How can a small helical protein grip a surface that is part grease and part charge? The target is a peptidoglycan-binding domain-containing protein from an unclassified Streptomyces. At this site a helix exposes the hydrophobic Leu59 and Trp60, with Glu52 and Arg56 nearby, and runs into a loop carrying Arg64, Glu67 and open backbone groups. A binder must cover the nonpolar atoms while compensating the polar ones for any water it displaces.

Target sequence: ALAQGADPDGAGTLREGDSGAEVADLQERLLRIPDVYAHGATDGRYDTVLTEAVARFQLWYGIRGDESGVYGDDTRRDLESRTATAG

Starting binder, 74 residues in three helices: SKKDERAIRAARRILREEPVPVPRLERIRKRYEDMKEAAEGDPEDVEYYEKMIDIVEEAIEKAKKREAEEAAAQ

Computed backbone of the complex, before any changes:
Amino acid sequence: ALAQGADPDGAGTLREGDSGAEVADLQERLLRIPDVYAHGATDGRYDTVLTEAVARFQLWYGIRGDESGVYGDDTRRDLESRTATAG
Amino acid sequence: SKKDERAIRAARRILREEPVPVPRLERIRKRYEDMKEAAEGDPEDVEYYEKMIDIVEEAIEKAKKREAEEAAAQ
């Protein structure tokens, strides 16, 4: 609840209202996860649909450190781990 | 915390609105059970995971009923 609005979180936190290539990357990764972002756009706009998809991902994979529907450090770490091409 | 309360509310909404197959719900429950076990010693964390497990277990009961009704109707 800070007036700055940008960051008590780590760099790169994404939330409803954000846009850009980082949001598109999130969208593309979520499409690779079963049934969390079905038919989701990859237009780089963090809208309500994406917010619900992130919340769904967090629920299904037990991610707690970020707010529901907010793509913070914990959610990014887990999603990137699951969508990494190297093993 | 308020973040936990929002996550719990979101979980109830999502699992109420979406028909998730029983095998997936059971995997989700196991994941939360494992996390609860790993959080042993942290009462606030354990309480959060217990609430999430309760929500998922309720969803499993609903999914089993739905699937049984669908099987009986064929």

Every structure and outcome here is a computed prediction, with no measured affinity behind it. Each round makes one or more swaps in the incumbent, the best binder so far, and is compared with it.

Round 1. What does Ile28→Met do in the binder's second helix?

Prediction: The modelled interface improves. Isoleucine lies against the target's Trp60, whereas methionine reaches Leu59 as well. Its longer, unbranched chain probably fits the patch better, even though binder Tyr32 stops packing against Leu59. Met28 enters the incumbent.

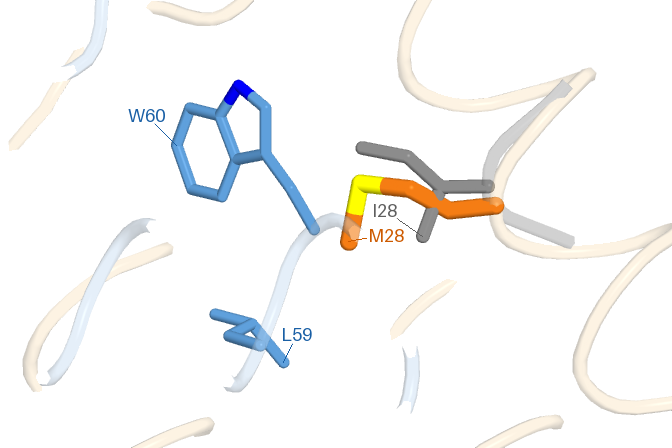
Ile28→Met beside target Leu59 and Trp60, with the old side chain gray, the new one orange and the target's residues blue. Each close-up shows one of several predicted models, with close polar atoms joined by dashes; the discussion ignores those that don't recur across predictions.

Round 2. What follows from Lys3→Arg/Asp45→Ser, in the first and third helices?

Prediction: Predicted affinity increases, and both swaps are kept. Lys3 hydrogen-bonds to the backbone of target Gly65 and touches Glu67; arginine bonds to the backbone of Arg64 and lies along Gly65, Asp66 and Glu67. Position 45 trades packing and a salt bridge with target Arg64 for a hydrogen bond. Neither swap can be credited alone.

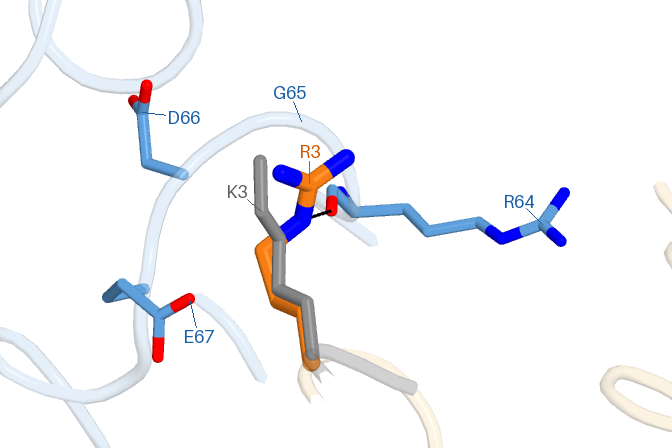
Lys3→Arg with target Arg64, Gly65, Asp66 and Glu67.

Round 3. How does Tyr32→Gln fare in the second helix?

Prediction: The modelled interaction gets weaker, so tyrosine stays. Glutamine preserves the hydrogen bond to the backbone of target Leu59 but no longer covers Gly62. Glycine leaves its backbone exposed, which plausibly suits a flat ring. Among other rearrangements, binder Arg31 loses its bond to the backbone of target Trp60.

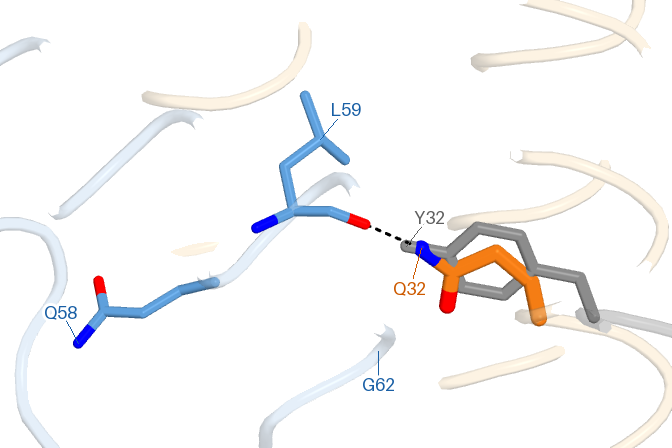
Tyr32→Gln with target Gln58, Leu59 and Gly62.

Round 4. What is the effect of Lys2→Arg/Arg6→Lys/Ala10→Val, all in the first helix?

Prediction: Predicted binding is stronger, and all three join the incumbent. Lys6 retains arginine's salt bridge to target Glu67, adds packing against Glu67 and Ser68, and bonds to the Ser68 backbone. Val10 rests on Ser68, which alanine only grazes. Position 2 has no lasting contact either way, while binder Arg3 moves its backbone bond to target Gly65. A closer fit around Ser68 is a reasonable explanation, though no swap is isolated.

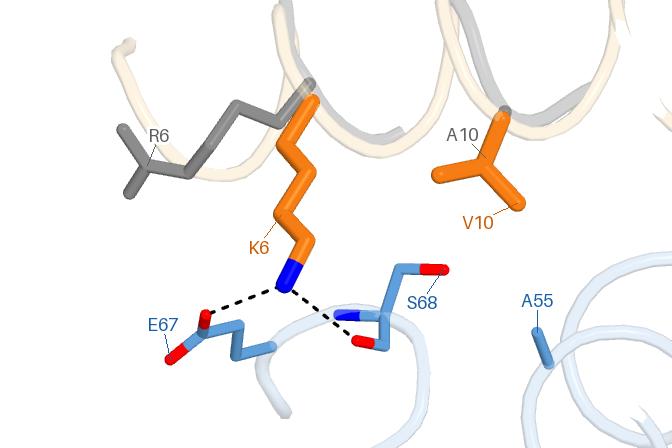
Arg6→Lys/Ala10→Val with target Ala55, Glu67 and Ser68.

Round 5. What happens with Asp4→Phe/Val10→Phe in the first helix?

Prediction: The modelled interface deteriorates sharply, and the pair is dropped. Phe4 touches target Arg64 but cannot replace aspartate's salt bridge. Phe10 leaves Ser68 for Glu52, Ala55, Arg56 and Leu59, while binder Ile14 loses Ala55 and binder Leu15 loses Leu59. The ring may crowd its neighbours off the target, and the missing charge may also matter.

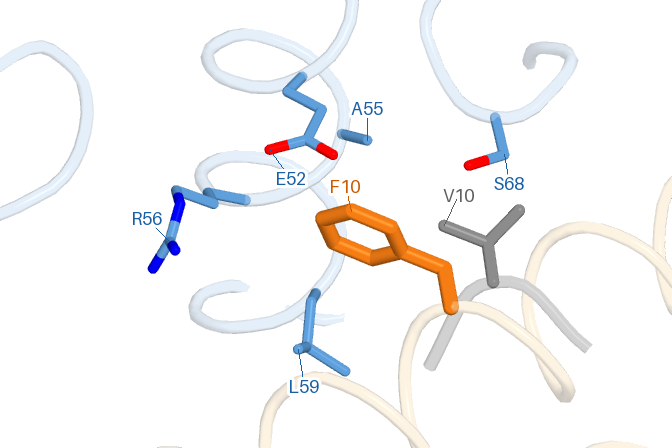
Val10→Phe with target Glu52, Ala55, Arg56, Leu59 and Ser68.

Round 6. And Ala11→Phe/Tyr32→Gln, in the first and second helices?

Prediction: Predicted affinity decreases greatly; neither swap is kept. Ala11 sits against target Leu59, and phenylalanine spreads onto Ala55 and Gln58 too. Gln32 only brushes Leu59 and Gly62. Binder Arg31 finds new polar partners, but Lys6 loses its salt bridge to target Glu67 and its bond to Ser68. Since Gln32 alone is already unfavorable, it probably contributes, with Phe11 perhaps wedging the first helix outward.

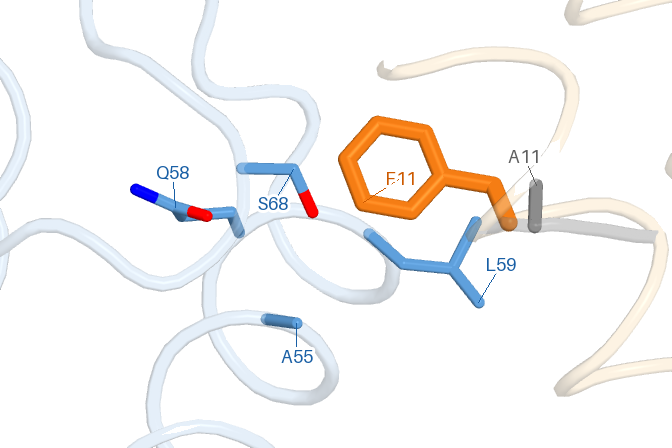
Ala11→Phe with target Ala55, Gln58, Leu59 and Ser68.

Round 7. What does Ser45→Ala do in the third helix?

Prediction: Predicted binding is essentially unchanged, and the incumbent stands. Alanine lacks the hydroxyl that bonds to target Arg64 and scarcely reaches that residue. The bond seems to be worth little, perhaps because water can replace it.

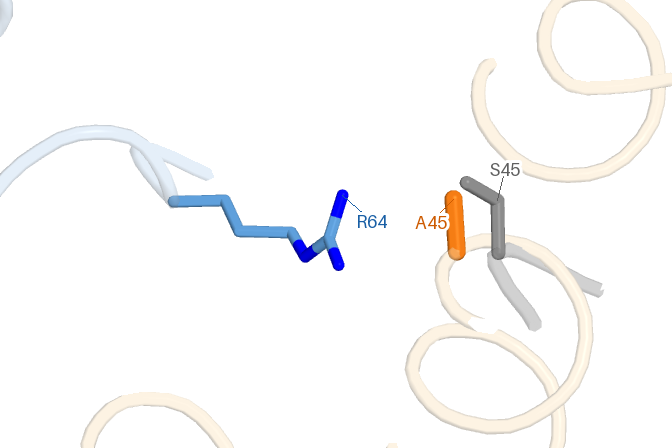
Ser45→Ala with target Arg64.

Round 8. What about Ser45→Asp, restoring the starting residue?

Prediction: Again the modelled interaction holds about level, so serine remains. Aspartate replaces the hydrogen bond with packing and a salt bridge to target Arg64. Binder Asp4 already pairs with that arginine, which may leave little for another acid to add.

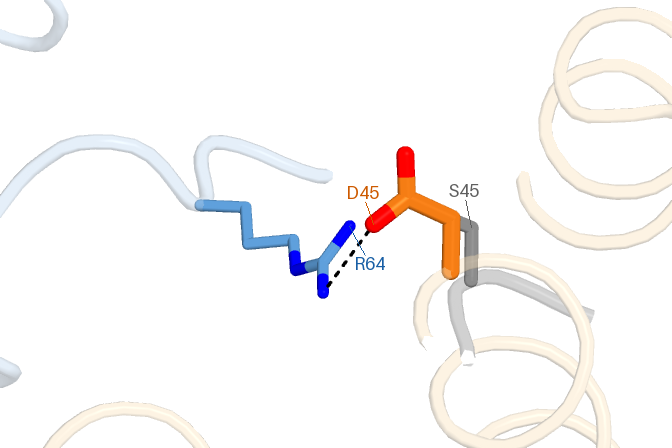
Ser45→Asp with target Arg64.

Round 9. How does Arg3→Lys/Glu17→Lys affect the first helix?

Prediction: Predicted affinity hardly moves, and neither swap is adopted. Like arginine, lysine bonds to the backbone of target Gly65 and touches Glu67. Position 17 has no persistent partner with either charge. With both round 2 swaps now separately reversed at no clear cost, the source of that gain remains unresolved.

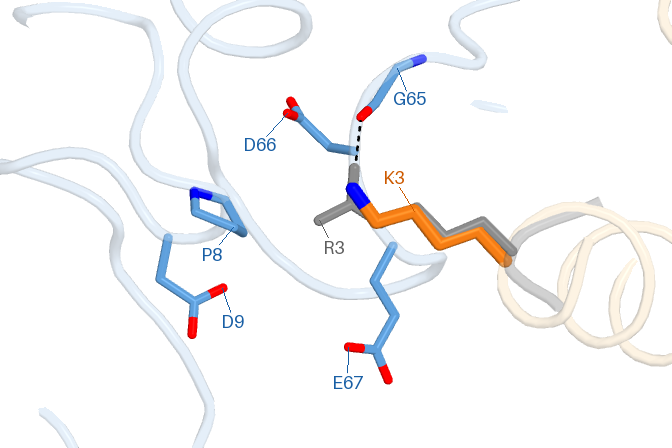
Arg3→Lys with target Gly65, Asp66 and Glu67, along with Pro8 and Asp9.

Round 10. What comes of Asp4→Tyr/Arg13→Asn/Glu18→Asp, in the first helix and the following loop?

Prediction: The modelled interaction gets much weaker, and the set is discarded. Tyr4 packs against and hydrogen-bonds to target Arg64, but the salt bridge is gone. Asn13 gives up the salt bridge to target Glu52. Asp18 keeps glutamate's pairing with Arg56 and avoids its close approach to the like-charged Glu52. Binder Arg3 also comes away from the target loop. Lost charge pairing is a likely cause, though the blame cannot be divided.

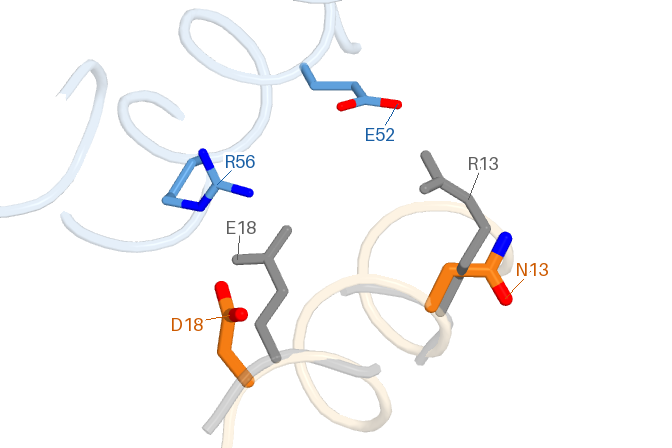
Arg13→Asn/Glu18→Asp with target Glu52 and Arg56.

Round 11. How does Ile14→Val/Glu18→Ile/Arg31→Met fare, spanning the first helix, loop and second helix?

Prediction: Predicted binding is weaker, so the incumbent stays. The shorter Val14 keeps target Leu59 and Trp60 but loses Ala55. Ile18 touches Arg56 without pairing with its charge. Met31 lies over Trp60, Tyr61 and Gly62 but cannot make arginine's bond to the Trp60 backbone. Added nonpolar contact apparently fails to offset these combined losses.

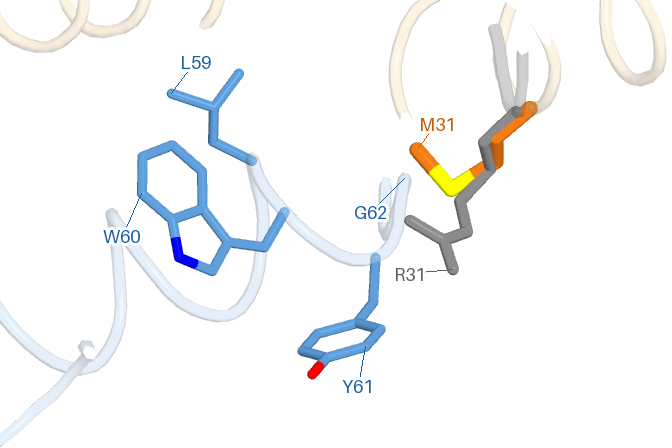
Arg31→Met with target Leu59, Trp60, Tyr61 and Gly62.

Round 12. What does Tyr49→Ser do in the third helix?

Prediction: The modelled interface is much the same, and tyrosine is retained. The ring only skims target Arg64, and serine has no stable contact, so there seems little to lose. Binder Tyr32 and Met35 gain packing against target Leu59 and Arg64 respectively, without evident benefit.

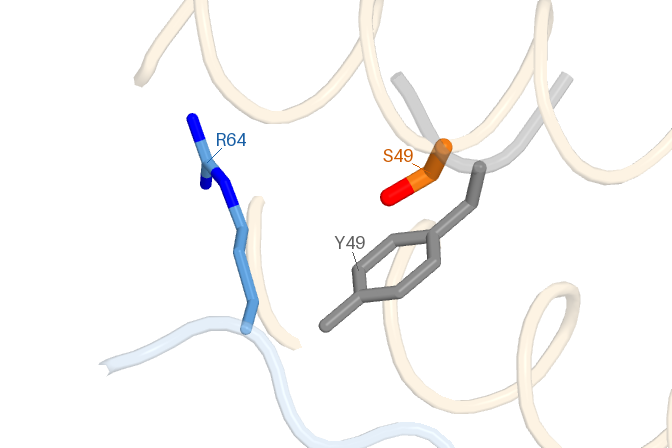
Tyr49→Ser with target Arg64.

Round 13. What results from Ala7→Val/Glu18→Asp/Arg31→Glu, in the first helix, loop and second helix?

Prediction: Predicted affinity decreases steeply, and none is carried forward. Val7, like alanine, only grazes target Ser68, and Asp18 still pairs with Arg56. Glu31 loses the bond to the Trp60 backbone and the packing on Tyr61; a carboxylate cannot donate a hydrogen bond to a carbonyl. Binder Lys6 also lets go of Ser68. Position 31 is a natural suspect, but Asp18 appears in both this setback and round 10, so it cannot be cleared.

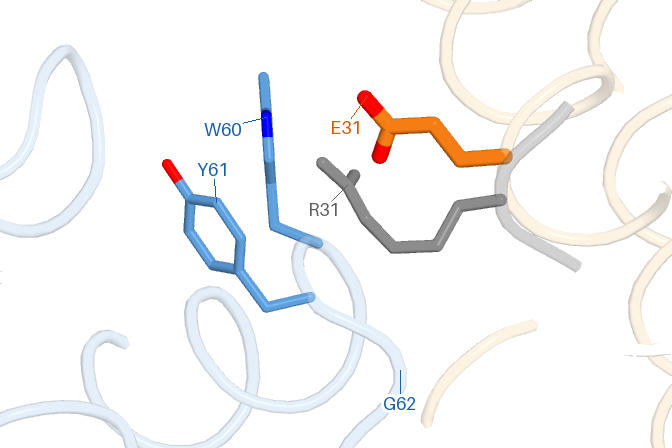
Arg31→Glu with target Trp60, Tyr61 and Gly62.

Round 14. What about Glu69→Ala, late in the third helix?

Prediction: No real change appears in predicted binding, and the swap is not taken up. Neither side chain engages the target, which probably explains the indifference.

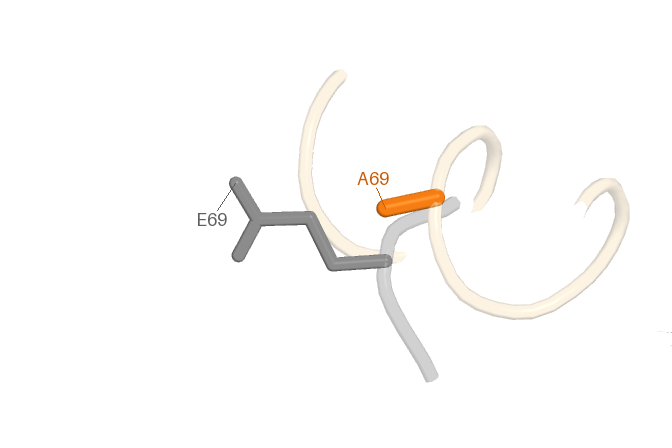
Glu69→Ala, with no target residue near enough to draw.

Round 15. What follows from Ala7→Arg/Ser45→Ala, in the first and third helices?

Prediction: The modelled interaction stays about as strong, leaving the incumbent in place. Arg7 reaches far beyond alanine, packing against target Gln58, Arg64 and Ser68 and hydrogen-bonding to Gln58 and the backbones of Ile63 and Asp66. Ala45 gives up its bond to Arg64, a neutral change in round 7. Binder Lys6 loses its bond to Ser68, and this, with the cost of immobilizing an arginine, may cancel the new contacts.

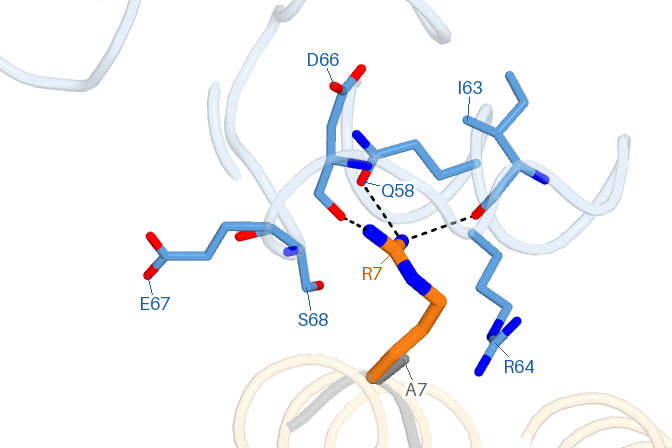
Ala7→Arg with target Gln58, Ile63, Arg64, Asp66, Glu67 and Ser68.

Round 16. What does Leu15→Glu do in the first helix?

Prediction: The modelled interface deteriorates severely, with no reliable bound arrangement emerging, so leucine stays. Leu15 packs against target Leu59. Glutamate would presumably bury a charge against that hydrocarbon, although its actual contacts cannot be read.

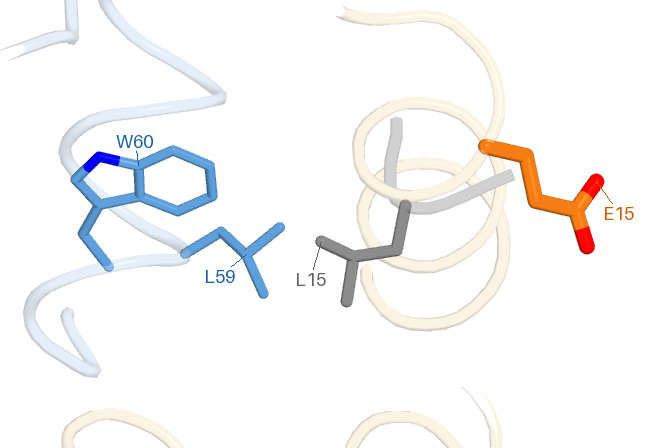
Leu15→Glu, overlaid on the incumbent's pose, with target Leu59 and Trp60.

Round 17. How does Arg3→Lys/Arg13→Thr/Val20→Ser fare, in the first helix and following loop?

Prediction: Predicted binding is far weaker, the binder cannot be placed with confidence, and the swaps are rejected. Lys3 is tolerated in round 9, so suspicion falls on the others. Threonine cannot reproduce Arg13's salt bridge to target Glu52, and serine removes Val20's nonpolar cover from Trp60. Either or both could be responsible.

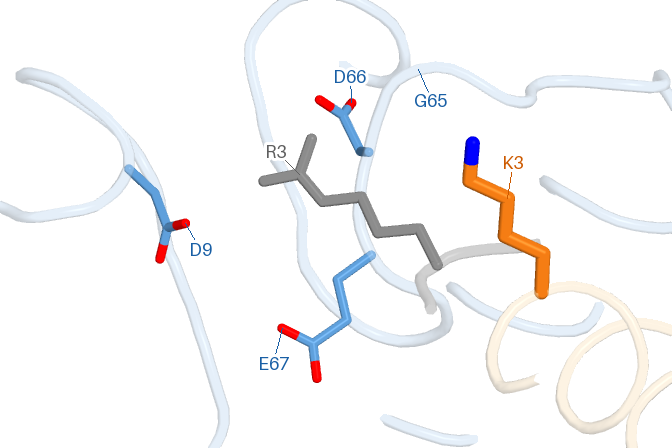
Arg3→Lys, overlaid on the incumbent's pose, with target Asp9, Gly65, Asp66 and Glu67.

The best design overall is the incumbent from round 4, carrying Lys2→Arg/Lys3→Arg/Arg6→Lys/Ala10→Val/Ile28→Met/Asp45→Ser. Its modelled interface is confident, and its predicted binding is far stronger than the starting binder's.

Final binder: SRRDEKAIRVARRILREEPVPVPRLERMRKRYEDMKEAAEGDPESVEYYEKMIDIVEEAIEKAKKREAEEAAAQ

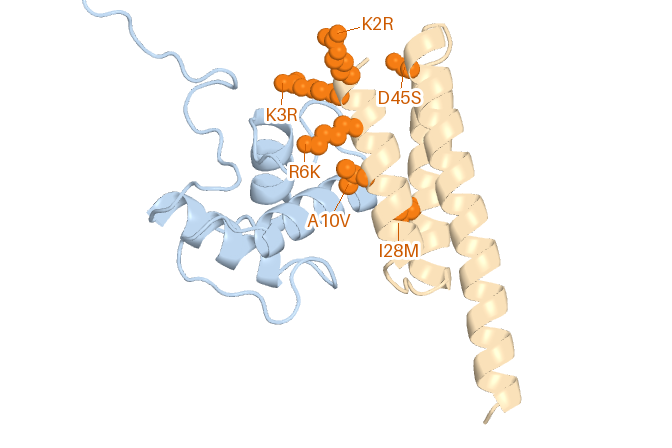
The final complex, with the target pale blue, the binder pale orange and side chains that differ from the start as orange spheres.

What, then, does this target want? The predictions favor a fitted hydrophobic cover over its Leu59 and Trp60, supplied by binder Ala11, Ile14, Leu15, Val20 and Met28, with Tyr32 lying across target Gly62. Single swaps support a nonpolar residue at 15, methionine over isoleucine at 28 and tyrosine over glutamine at 32.

Around that center, the favored design pairs binder Asp4 with target Arg64, Lys6 with Glu67, Arg13 with Glu52, Glu18 with Arg56 and Arg24 with Asp35. It offers hydrogen-bond donors to the target backbone from positions 3, 6, 31 and 32, and sets a compact valine at 10 against target Ser68. Support for these choices is less direct, coming from combined swaps or, for Arg24, the modelled structure alone. Positions 45, 49 and 69 tolerate the replacements tried.

The predictions argue against a charge at 15 and, more tentatively, against bulky rings at 4, 10 or 11, or stripping the positive side chains from 13 and 31. Extra contacts are not enough in themselves, particularly when they displace those a neighbour already makes.